The site on this target, the N-terminal domain of an SseB domain-containing protein from Chloroflexota, posed a problem of mixed chemistry. Aromatic and aliphatic side chains lay among acidic and basic ones, so a binder had to cover greasy surface while accommodating charges of both signs.

The target sequence: MFATLLDPAAFSSEPESNAAIHFVECPELTDAEPTSRDHLAERMAALAGVHRALLPVGGNLVGMTRDEWLQIPAESLVINPIRDPESWRAAATWPGDRGLILALVPAPGDEAAEPLEILLWAVRYAASLGGRGLDRVGVAGMLPIAKGAPDPAEAEKRIALLERLVELSAANEETLRAELDPRAFQPIKRPSR

The starting design, a 63-residue minibinder: MIKFKFIFDDDDDSSEELNALLARLLKIAEVVREIFGDDNEEYLESFYGLLEVIFEKKKEEEQ

Predicted starting complex, target first:
């Protein structure tokens, strides 16, 4: 599992030569733009050779069948499953051998960060879907911009939060009870079921 | 359906921000249950438990 910041300036049509993941803005995946997905599939195919992540923009993510997802060449899908609860519908059909990137940390100015326990739950649940595992889950946040430029101090805080999510997602129950509110880690009461 | 009993109580001390947070989190539970039904019920039970803890924790901090 990995952590990254989403930089809108890096969403240009050409991949960066040293970027680990290339994020492609995809309004075609939302209800904001009734555009043919055939053009999306062609656009993604032209980017072969890098890790391509679909980034829905401009609207709410629409539902797709697994067969429809398989027509679009991409290694990962970006969702915001806390602020767009309907995006779990996409996760339900997204192929289990592909990555899910959870955009969990918003830009500054939307400072209502979700409780860490809820963010961790979202990571674990995404990893459980389709046998994906933690190795195919990533966490992301928006690069903080203040006065038209990146804010290094806010970026550092957001990276630290995302890296803590990566660390805790792999942690055992004892570590979680020590690091987080112990009331948030209620054992499953009926494990034999 | 288990309903988080503190979310819609009339509480003058509850912040509008807390209520908005909990309403959004309940929507997540609604969608997950609709899509997956009983297949992941343990994750839903854990989620409702987290909602209850978060609501109590936030009330304590606002007091």
């Amino acid at each position: 599992m990995f952590a990254t910041l989403l930089d809108p300036a890096a969403f240009s049509s050409e991949p960066e030569s040293n970027a680990a993941i290339h994020f492609v803005e995809c309004p075609e995946l939302t209800d904001a733009e009734p555009t043919s997905r055939d053009h999306l599939a062609e656009r993604m195919a032209a980017l072969a050779g890098v890790h391509r992540a679909l980034l829905p923009v401009g609207g709410n993510l629409v539902g797709m069948t697994r067969d429809e997802w398989l027509q679009i060449p991409a290694e990962s899908l970006v969702i915001n499953p806390i602020r767009d609860p309907e995006s779990w519908r996409a996760a339900a059909t997204w192929p289990g051998d592909r990555g899910l990137i959870l955009a969990l940390v918003p830009a500054p100015g939307d400072e209502a960060a979700e409780p860490l326990e809820i963010l961790l739950w979202a990571v674990r649940y995404a990893a459980s879907l389709g046998g994906r595992g933690l190795d195919r889950v990533g966490v992301a946040g928006m690069l903080p911009i203040a006065k038209g430029a990146p804010d290094p101090a806010e970026a550092e805080k957001r990276i630290a939060l995302l890296e803590r999510l990566v660390e805790l997602s792999a942690a055992n129950e004892e570590t979680l009870r020590a690091e987080l509110d112990p009331r948030a880690f209620q054992p499953i009461k009926r494990p034999s079921r | 359906m288990i309903k988080f009993k503190f979310i819609f109580d009339d509480d003058d001390d509850s912040s509008e921000e807390l209520n908005a947070l909990l309403a959004r989190l309940l929507k997540i539970a609604e969608v997950v249950r609709e899509i997956f039904g009983d297949d992941n019920e343990e994750y839903l039970e854990s989620f409702y438990g987290l909602l209850e803890v978060i609501f109590e924790k936030k009330k304590e901090e606002e007091q």

Every structure and binding change described here was computed, not measured.

The starting binder met the target with two helices. The first ran along the target's Pro85, Trp88 and Arg89, the second crossed its Ile118 and Ala184, and both reached its Trp121 and Tyr125. At each step, a script made one substitution in the best design so far.

## Step 1: Position 42

According to the prediction, Glu42Phe bound the target less well than the starting design. The binder's glutamate, in the second helix, had only grazed the target's Ile188 and Arg190. The variant could not be placed reliably, so there were no new contacts to explain the loss, and the substitution was dropped.

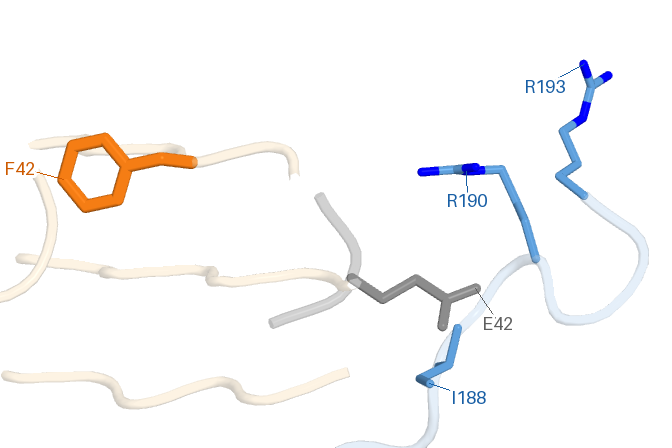
Glu42Phe laid onto the earlier pose near the target's Ile188, Arg190 and Arg193, with the old side chain gray, the new one orange and target residues blue. Only one of the repeated predictions is pictured each time, with dashes for its possible hydrogen bonds; the text goes by what most predictions agree on, which may be fewer bonds.

## Step 2: Position 54

Ile54Arg was a predicted regression from the starting design. The isoleucine, also in the second helix, had rested against the target's Pro115 and Ile118, and the arginine variant had no dependable binding arrangement. A long, charged side chain was probably a poor match for that nonpolar patch. Ile54 stayed.

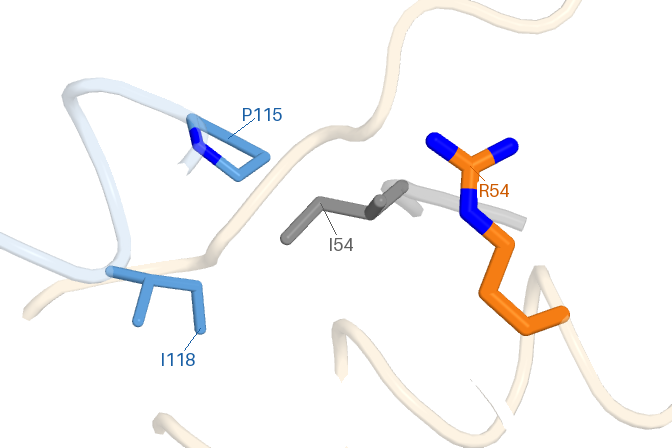
Ile54Arg superimposed on the earlier pose, beside the target's Pro115 and Ile118.

## Step 3: Position 32

After Val32Phe, the modelled interface was about as stable as before. The valine, in the first helix, had nestled against the target's Trp88 and Tyr125. Phenylalanine kept both and reached Trp121, but the binder's Asn40 lost its hydrogen bond to Tyr125 and its Val31 left Pro85. Gains and losses may have cancelled, and valine was retained.

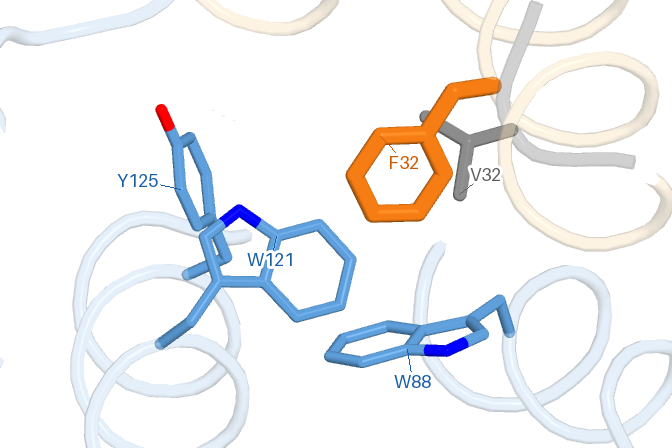
Val32Phe among the target's Trp88, Trp121 and Tyr125.

## Step 4: Position 57

The Lys57Arg variant was predicted to bind far better than the starting design. Late in the second helix, the lysine had made only glancing contact with the target's Glu117 and Asp181, whereas arginine formed salt bridges with both. Its broad guanidinium group can donate hydrogen bonds in several directions, which probably helped it span the acids. Although the binder's Glu45 lost its salt bridge to the target's Arg190, this became the best design so far.

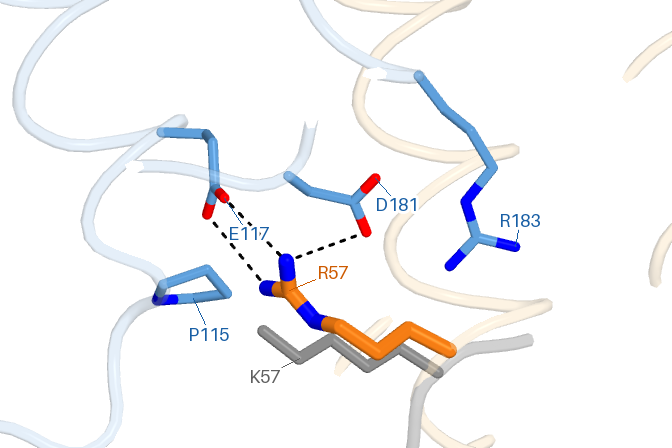
Lys57Arg with the target's Pro115, Glu117, Asp181 and Arg183.

## Step 5: Position 35

Ile35Glu, made in the Arg57 design, was a setback for predicted binding. Near the end of the first helix, the isoleucine had leaned on the target's Trp88 and Arg89. Glutamate formed a salt bridge with Arg89 and touched Ala92, but gave up Trp88. The new charge pair apparently did not repay the lost nonpolar contact in this design, so Ile35 remained.

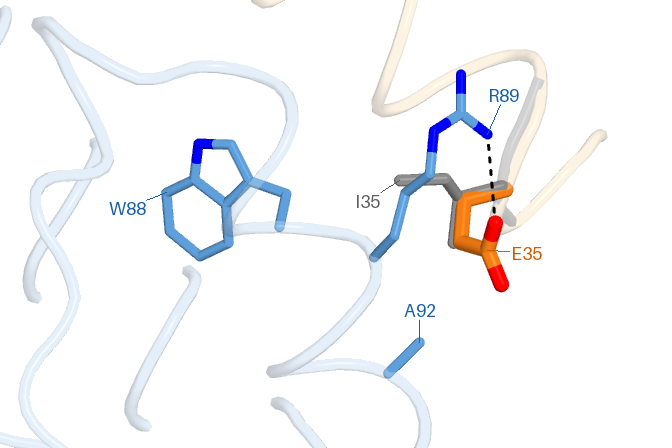
Ile35Glu next to the target's Trp88, Arg89 and Ala92.

## Step 6: Position 27

Lys27Leu left the computed stability of the interface about where it was. Both side chains lay against the target's Pro85 from the first helix, which suggested that lysine's hydrocarbon stem served as well as leucine there. The salt bridge from the binder's Glu45 to the target's Arg190 returned without evident benefit. Lysine was kept.

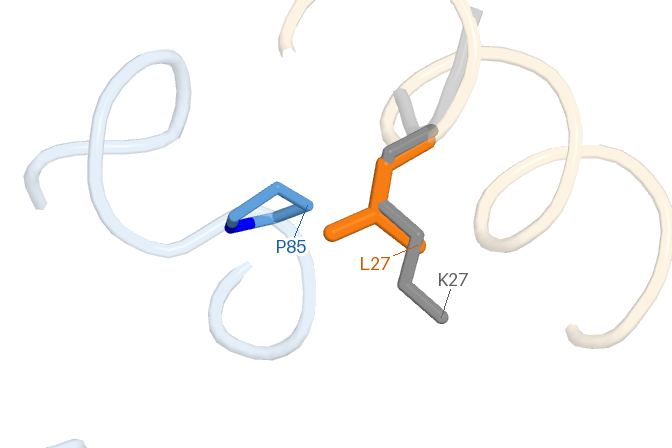
Lys27Leu beside the target's Pro85.

## Step 7: Position 32

In the prediction, Val32Arg bound far worse than the best design so far. Valine had fitted against the target's Trp88 and Tyr125, but with arginine the binder's placement became uncertain. Pushing a charge into this aromatic patch, close to the target's own Arg89, was a likely cause. The variant was discarded.

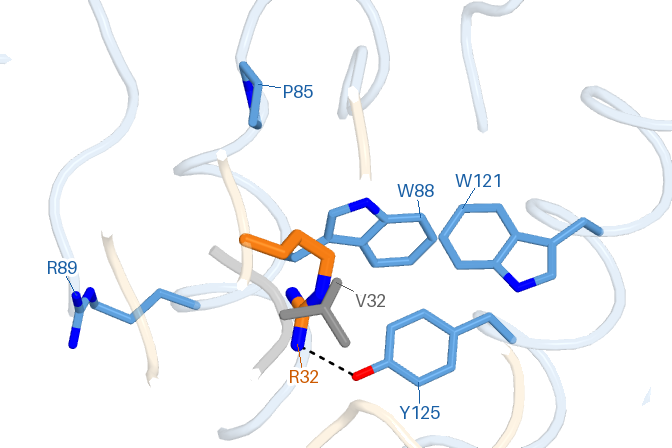
Val32Arg with the target's Pro85, Trp88, Arg89, Trp121 and Tyr125.

## Step 8: Position 50

Leu50Glu marked a large decline in predicted binding. From the middle of the second helix, the leucine had touched the target's Glu117, Ile118, Trp121 and Ala184. No trustworthy complex emerged for the variant. Burying a charge in this largely nonpolar spot would be expected to cost a good deal, and leucine stayed.

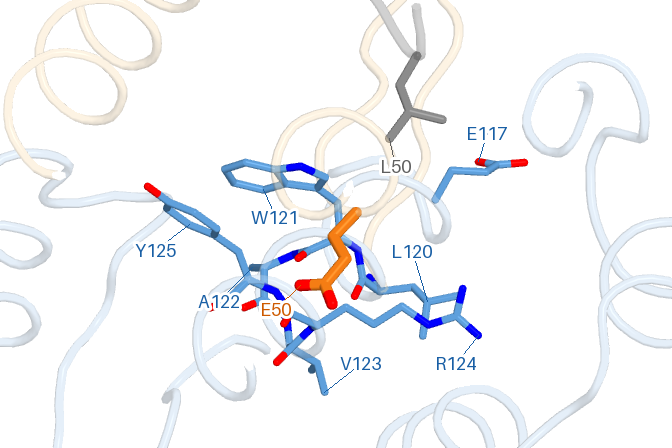
Leu50Glu laid onto the earlier pose, with target residues including Glu117, Trp121, Arg124 and Tyr125.

## Step 9: Position 21

With Leu21Phe, the modelled interface was plausibly more stable. This leucine in the first helix had contacted the target's Pro115 at the start, but in the Arg57 design it merely brushed Glu114. Phenylalanine settled against Pro115. Aromatic rings sit well on proline, and the longer reach probably closed the gap. The design carrying Phe21 and Arg57 became the best so far.

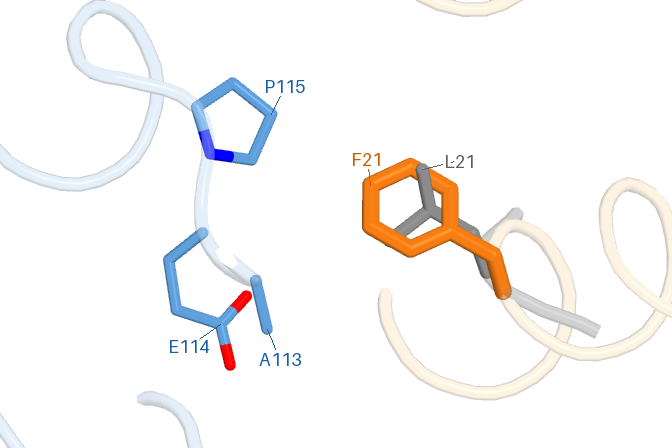
Leu21Phe alongside the target's Ala113, Glu114 and Pro115.

## Step 10: Position 24

The Arg24Phe variant was expected to bind far more weakly than the best design so far. The arginine, in the first helix, had formed a salt bridge with the target's Glu114 and lain against Arg83 despite their like charges. Phenylalanine touched Ile82 instead, and the binder shifted. New contacts appeared with the target's Trp121 and Tyr125, but the binder's Ile28 came away from Ile82, Pro85 and Trp121. Arg24 seemed to help hold the helix in position, and it was kept.

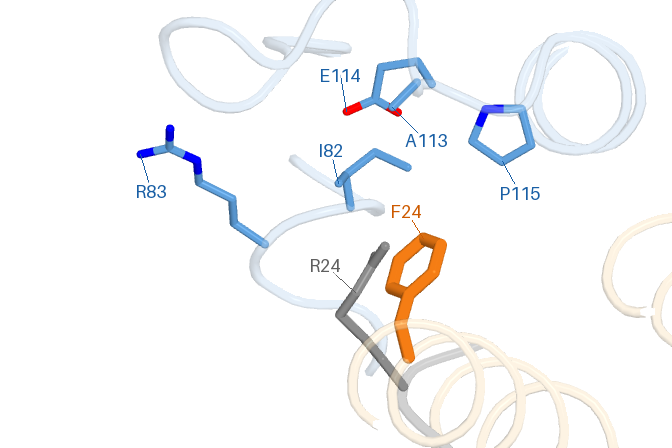
Arg24Phe near the target's Ile82, Arg83, Glu114 and Pro115.

## Step 11: Position 51

Leu51Val was a step backward in predicted binding. The leucine, in the second helix, had only skimmed the target's Ile118, and valine made no consistent contact. So small a difference hardly explained the result, though valine's lower preference for helices may have contributed. Leu51 remained.

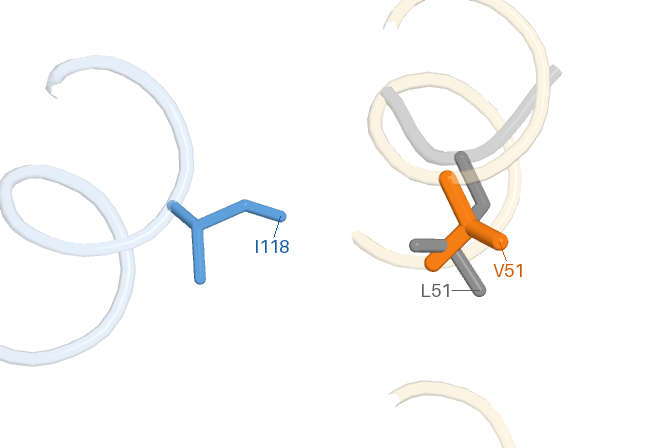
Leu51Val near the target's Ile118.

## Step 12: Position 57

After Arg57Lys, the computed interface was far less stable. The restored lysine paired with the target's Asp181 but no longer with Glu117. The binder's Glu60 also lost its salt bridge to the target's Arg183, and new contacts around the target's Ile188 and Arg190 did not compensate. As in step 4, positive charge alone seemed insufficient, and arginine stayed.

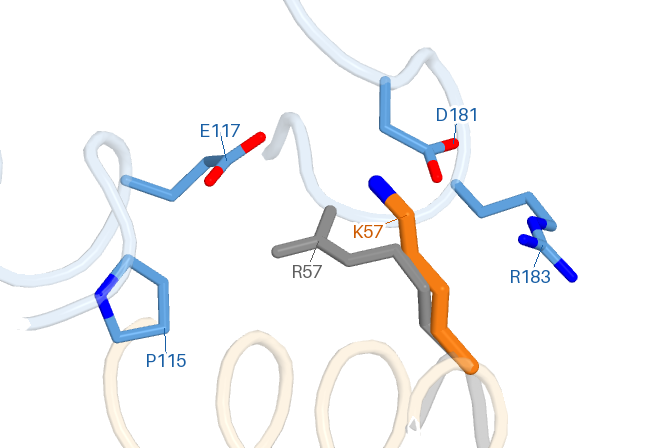
Arg57Lys with the target's Pro115, Glu117, Asp181 and Arg183.

## Step 13: Position 53

Val53Met was predicted to bind less well than the best design so far. Methionine kept this second-helix position's contacts with the target's Asp181, Arg183 and Ala184, and added Glu117. On the other helix, the binder's Lys27 regained a salt bridge to the target's Glu86, but its Phe21 left Pro115 and its Arg24 stopped resting on Arg83. The longer side chain may have nudged the binder out of its fit, and it was not adopted.

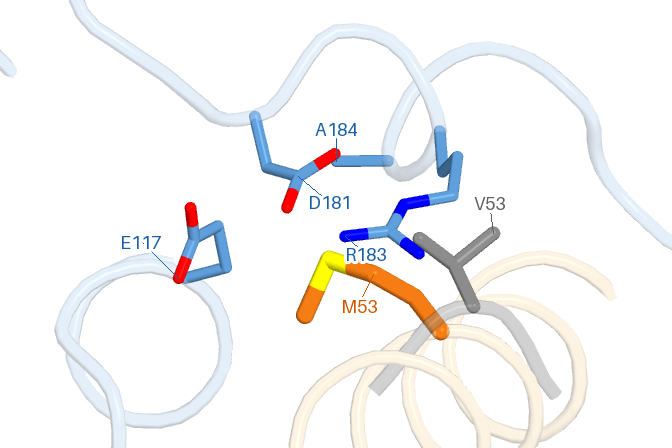
Val53Met among the target's Glu117, Asp181, Arg183 and Ala184.

## Step 14: Position 35

Ile35Glu, now made with Phe21 present, brought no real change in predicted binding. Glutamate again traded contact with the target's Trp88 for a salt bridge with Arg89. The contacts did not explain why this was neutral here and harmful in step 5. In neither design was it a gain, so isoleucine was retained.

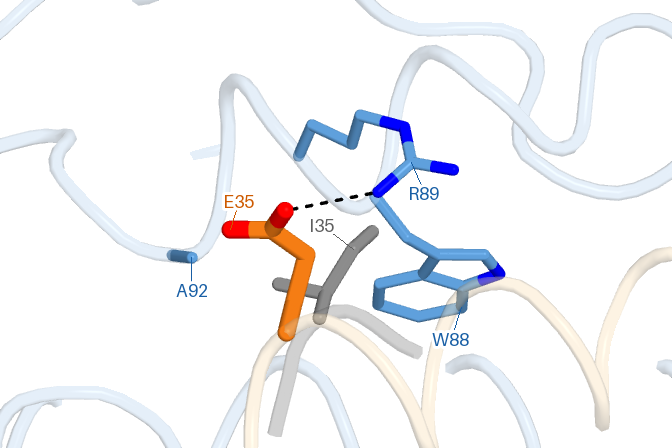
Ile35Glu in the Phe21 design, beside the target's Trp88, Arg89 and Ala92.

## Step 15: Position 50

Leu50Lys made the modelled interface much less stable. Leucine had filled the space by the target's Glu117, Ile118, Trp121 and Ala184, and the lysine variant found no convincing position. Since both charges had now fared badly, the likely problem was the loss of a well-fitting nonpolar side chain, more than repulsion from Glu117. Leu50 stayed.

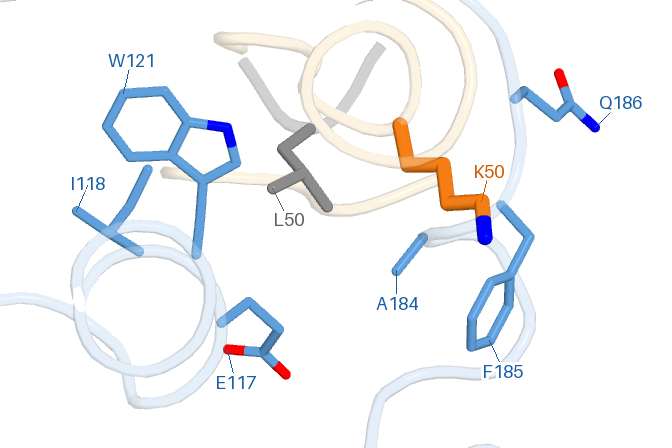
Leu50Lys with target residues including Glu117, Ile118, Trp121 and Ala184.

## Step 16: Position 39

According to the prediction, Asp39Gln bound about as well as the best design so far. Neither residue, in the loop between the binder's helices, kept any lasting contact with the target. The neighbouring Asn40 lost its hydrogen bond to the target's Tyr125 at no apparent cost. Aspartate was left in place.

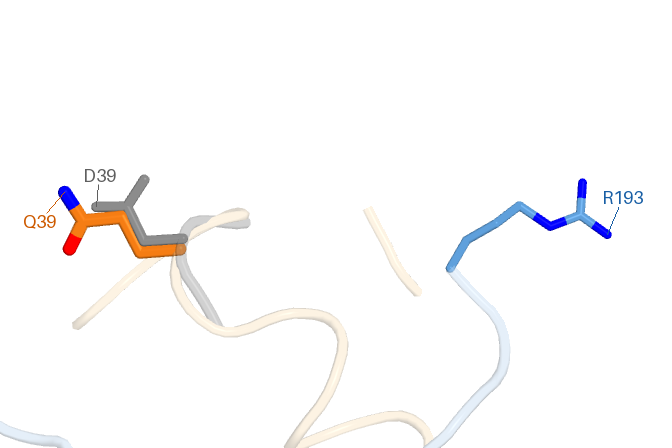
Asp39Gln with the target's Arg193.

## Step 17: Position 32

Val32Ala was a large predicted regression. Alanine still touched the target's Tyr125 but lost Trp88, and several more distant contacts went too, including that of the binder's Ile54 with the target's Ile118. Taken with the phenylalanine and arginine results, this suggested a need for a nonpolar side chain large enough to reach both rings. Valine was kept.

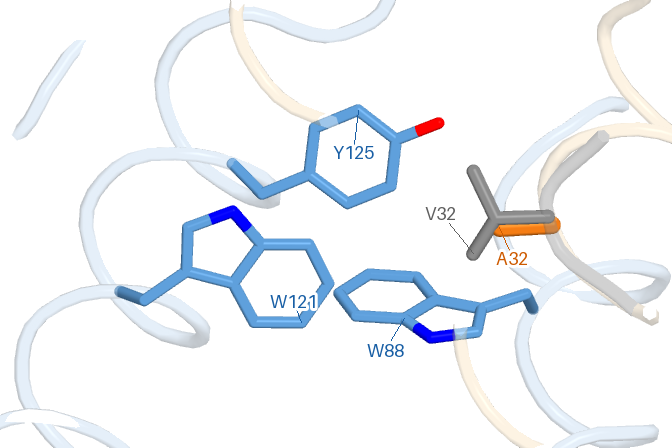
Val32Ala facing the target's Trp88, Trp121 and Tyr125.

## Step 18: Position 54

With Ile54Thr, the interface was predicted to be far less stable. Isoleucine had covered the target's Pro115 and Ile118, and the threonine variant could not be positioned with any certainty. Threonine shares isoleucine's branching but is smaller and polar. Like the arginine result, this pointed to a need for hydrocarbon surface, and Ile54 remained.

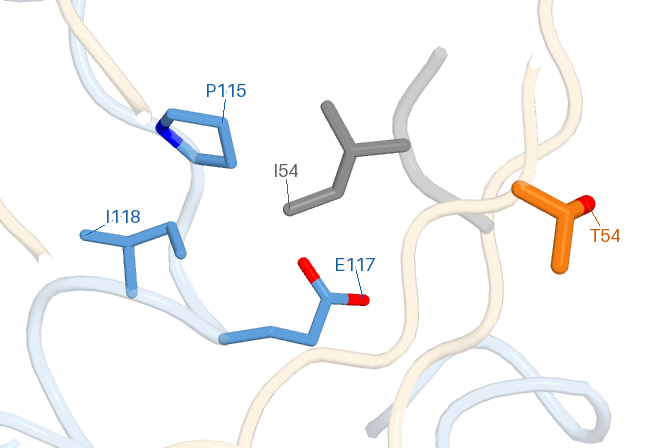
Ile54Thr superimposed on the earlier pose, by the target's Pro115, Glu117 and Ile118.

## What this target wants

The best design overall carried Leu21Phe and Lys57Arg. Its interface was modelled with confidence, and it was predicted to bind far better than the starting design.

Its sequence: MIKFKFIFDDDDDSSEELNAFLARLLKIAEVVREIFGDDNEEYLESFYGLLEVIFERKKEEEQ

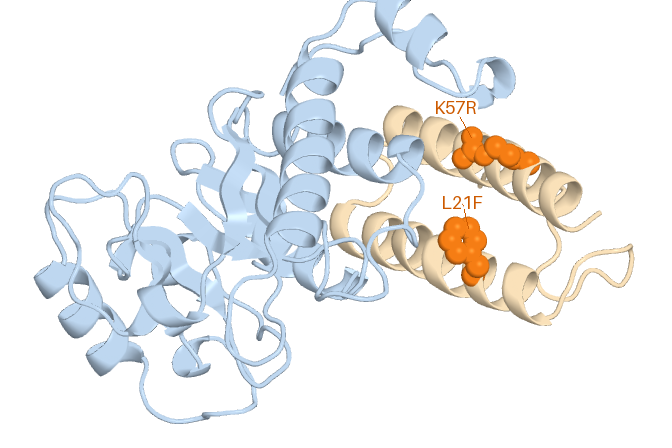
The whole final complex, with the target pale blue, the binder pale orange and the substituted Phe21 and Arg57 side chains as orange spheres.

The predictions favored a nonpolar centre. On the binder, that meant Leu50 against the target's Ile118 and Trp121, Ile54 against Pro115 and Ile118, and Val32 against Trp88 and Tyr125, where phenylalanine was also tolerated. The binder's Ile28, Phe36, Tyr43 and Phe47 covered more of this surface, though they were never varied.

Around that centre, the predictions favored the binder's Arg57 spanning the target's Glu117 and Asp181, its Arg24 paired with Glu114, and its Phe21 resting on Pro115. The substitutions tried at binder positions 27 and 39 made little difference.

The predictions argued against charge at binder positions 32, 50 and 54, against alanine at 32 or threonine at 54, and against lysine in place of Arg57. They also disfavored phenylalanine at 24 or 42, valine at 51 and methionine at 53. An added contact was not enough by itself: the salt bridge from position 35 and the longer reach at 53 both came at the expense of existing packing, and neither improved predicted binding.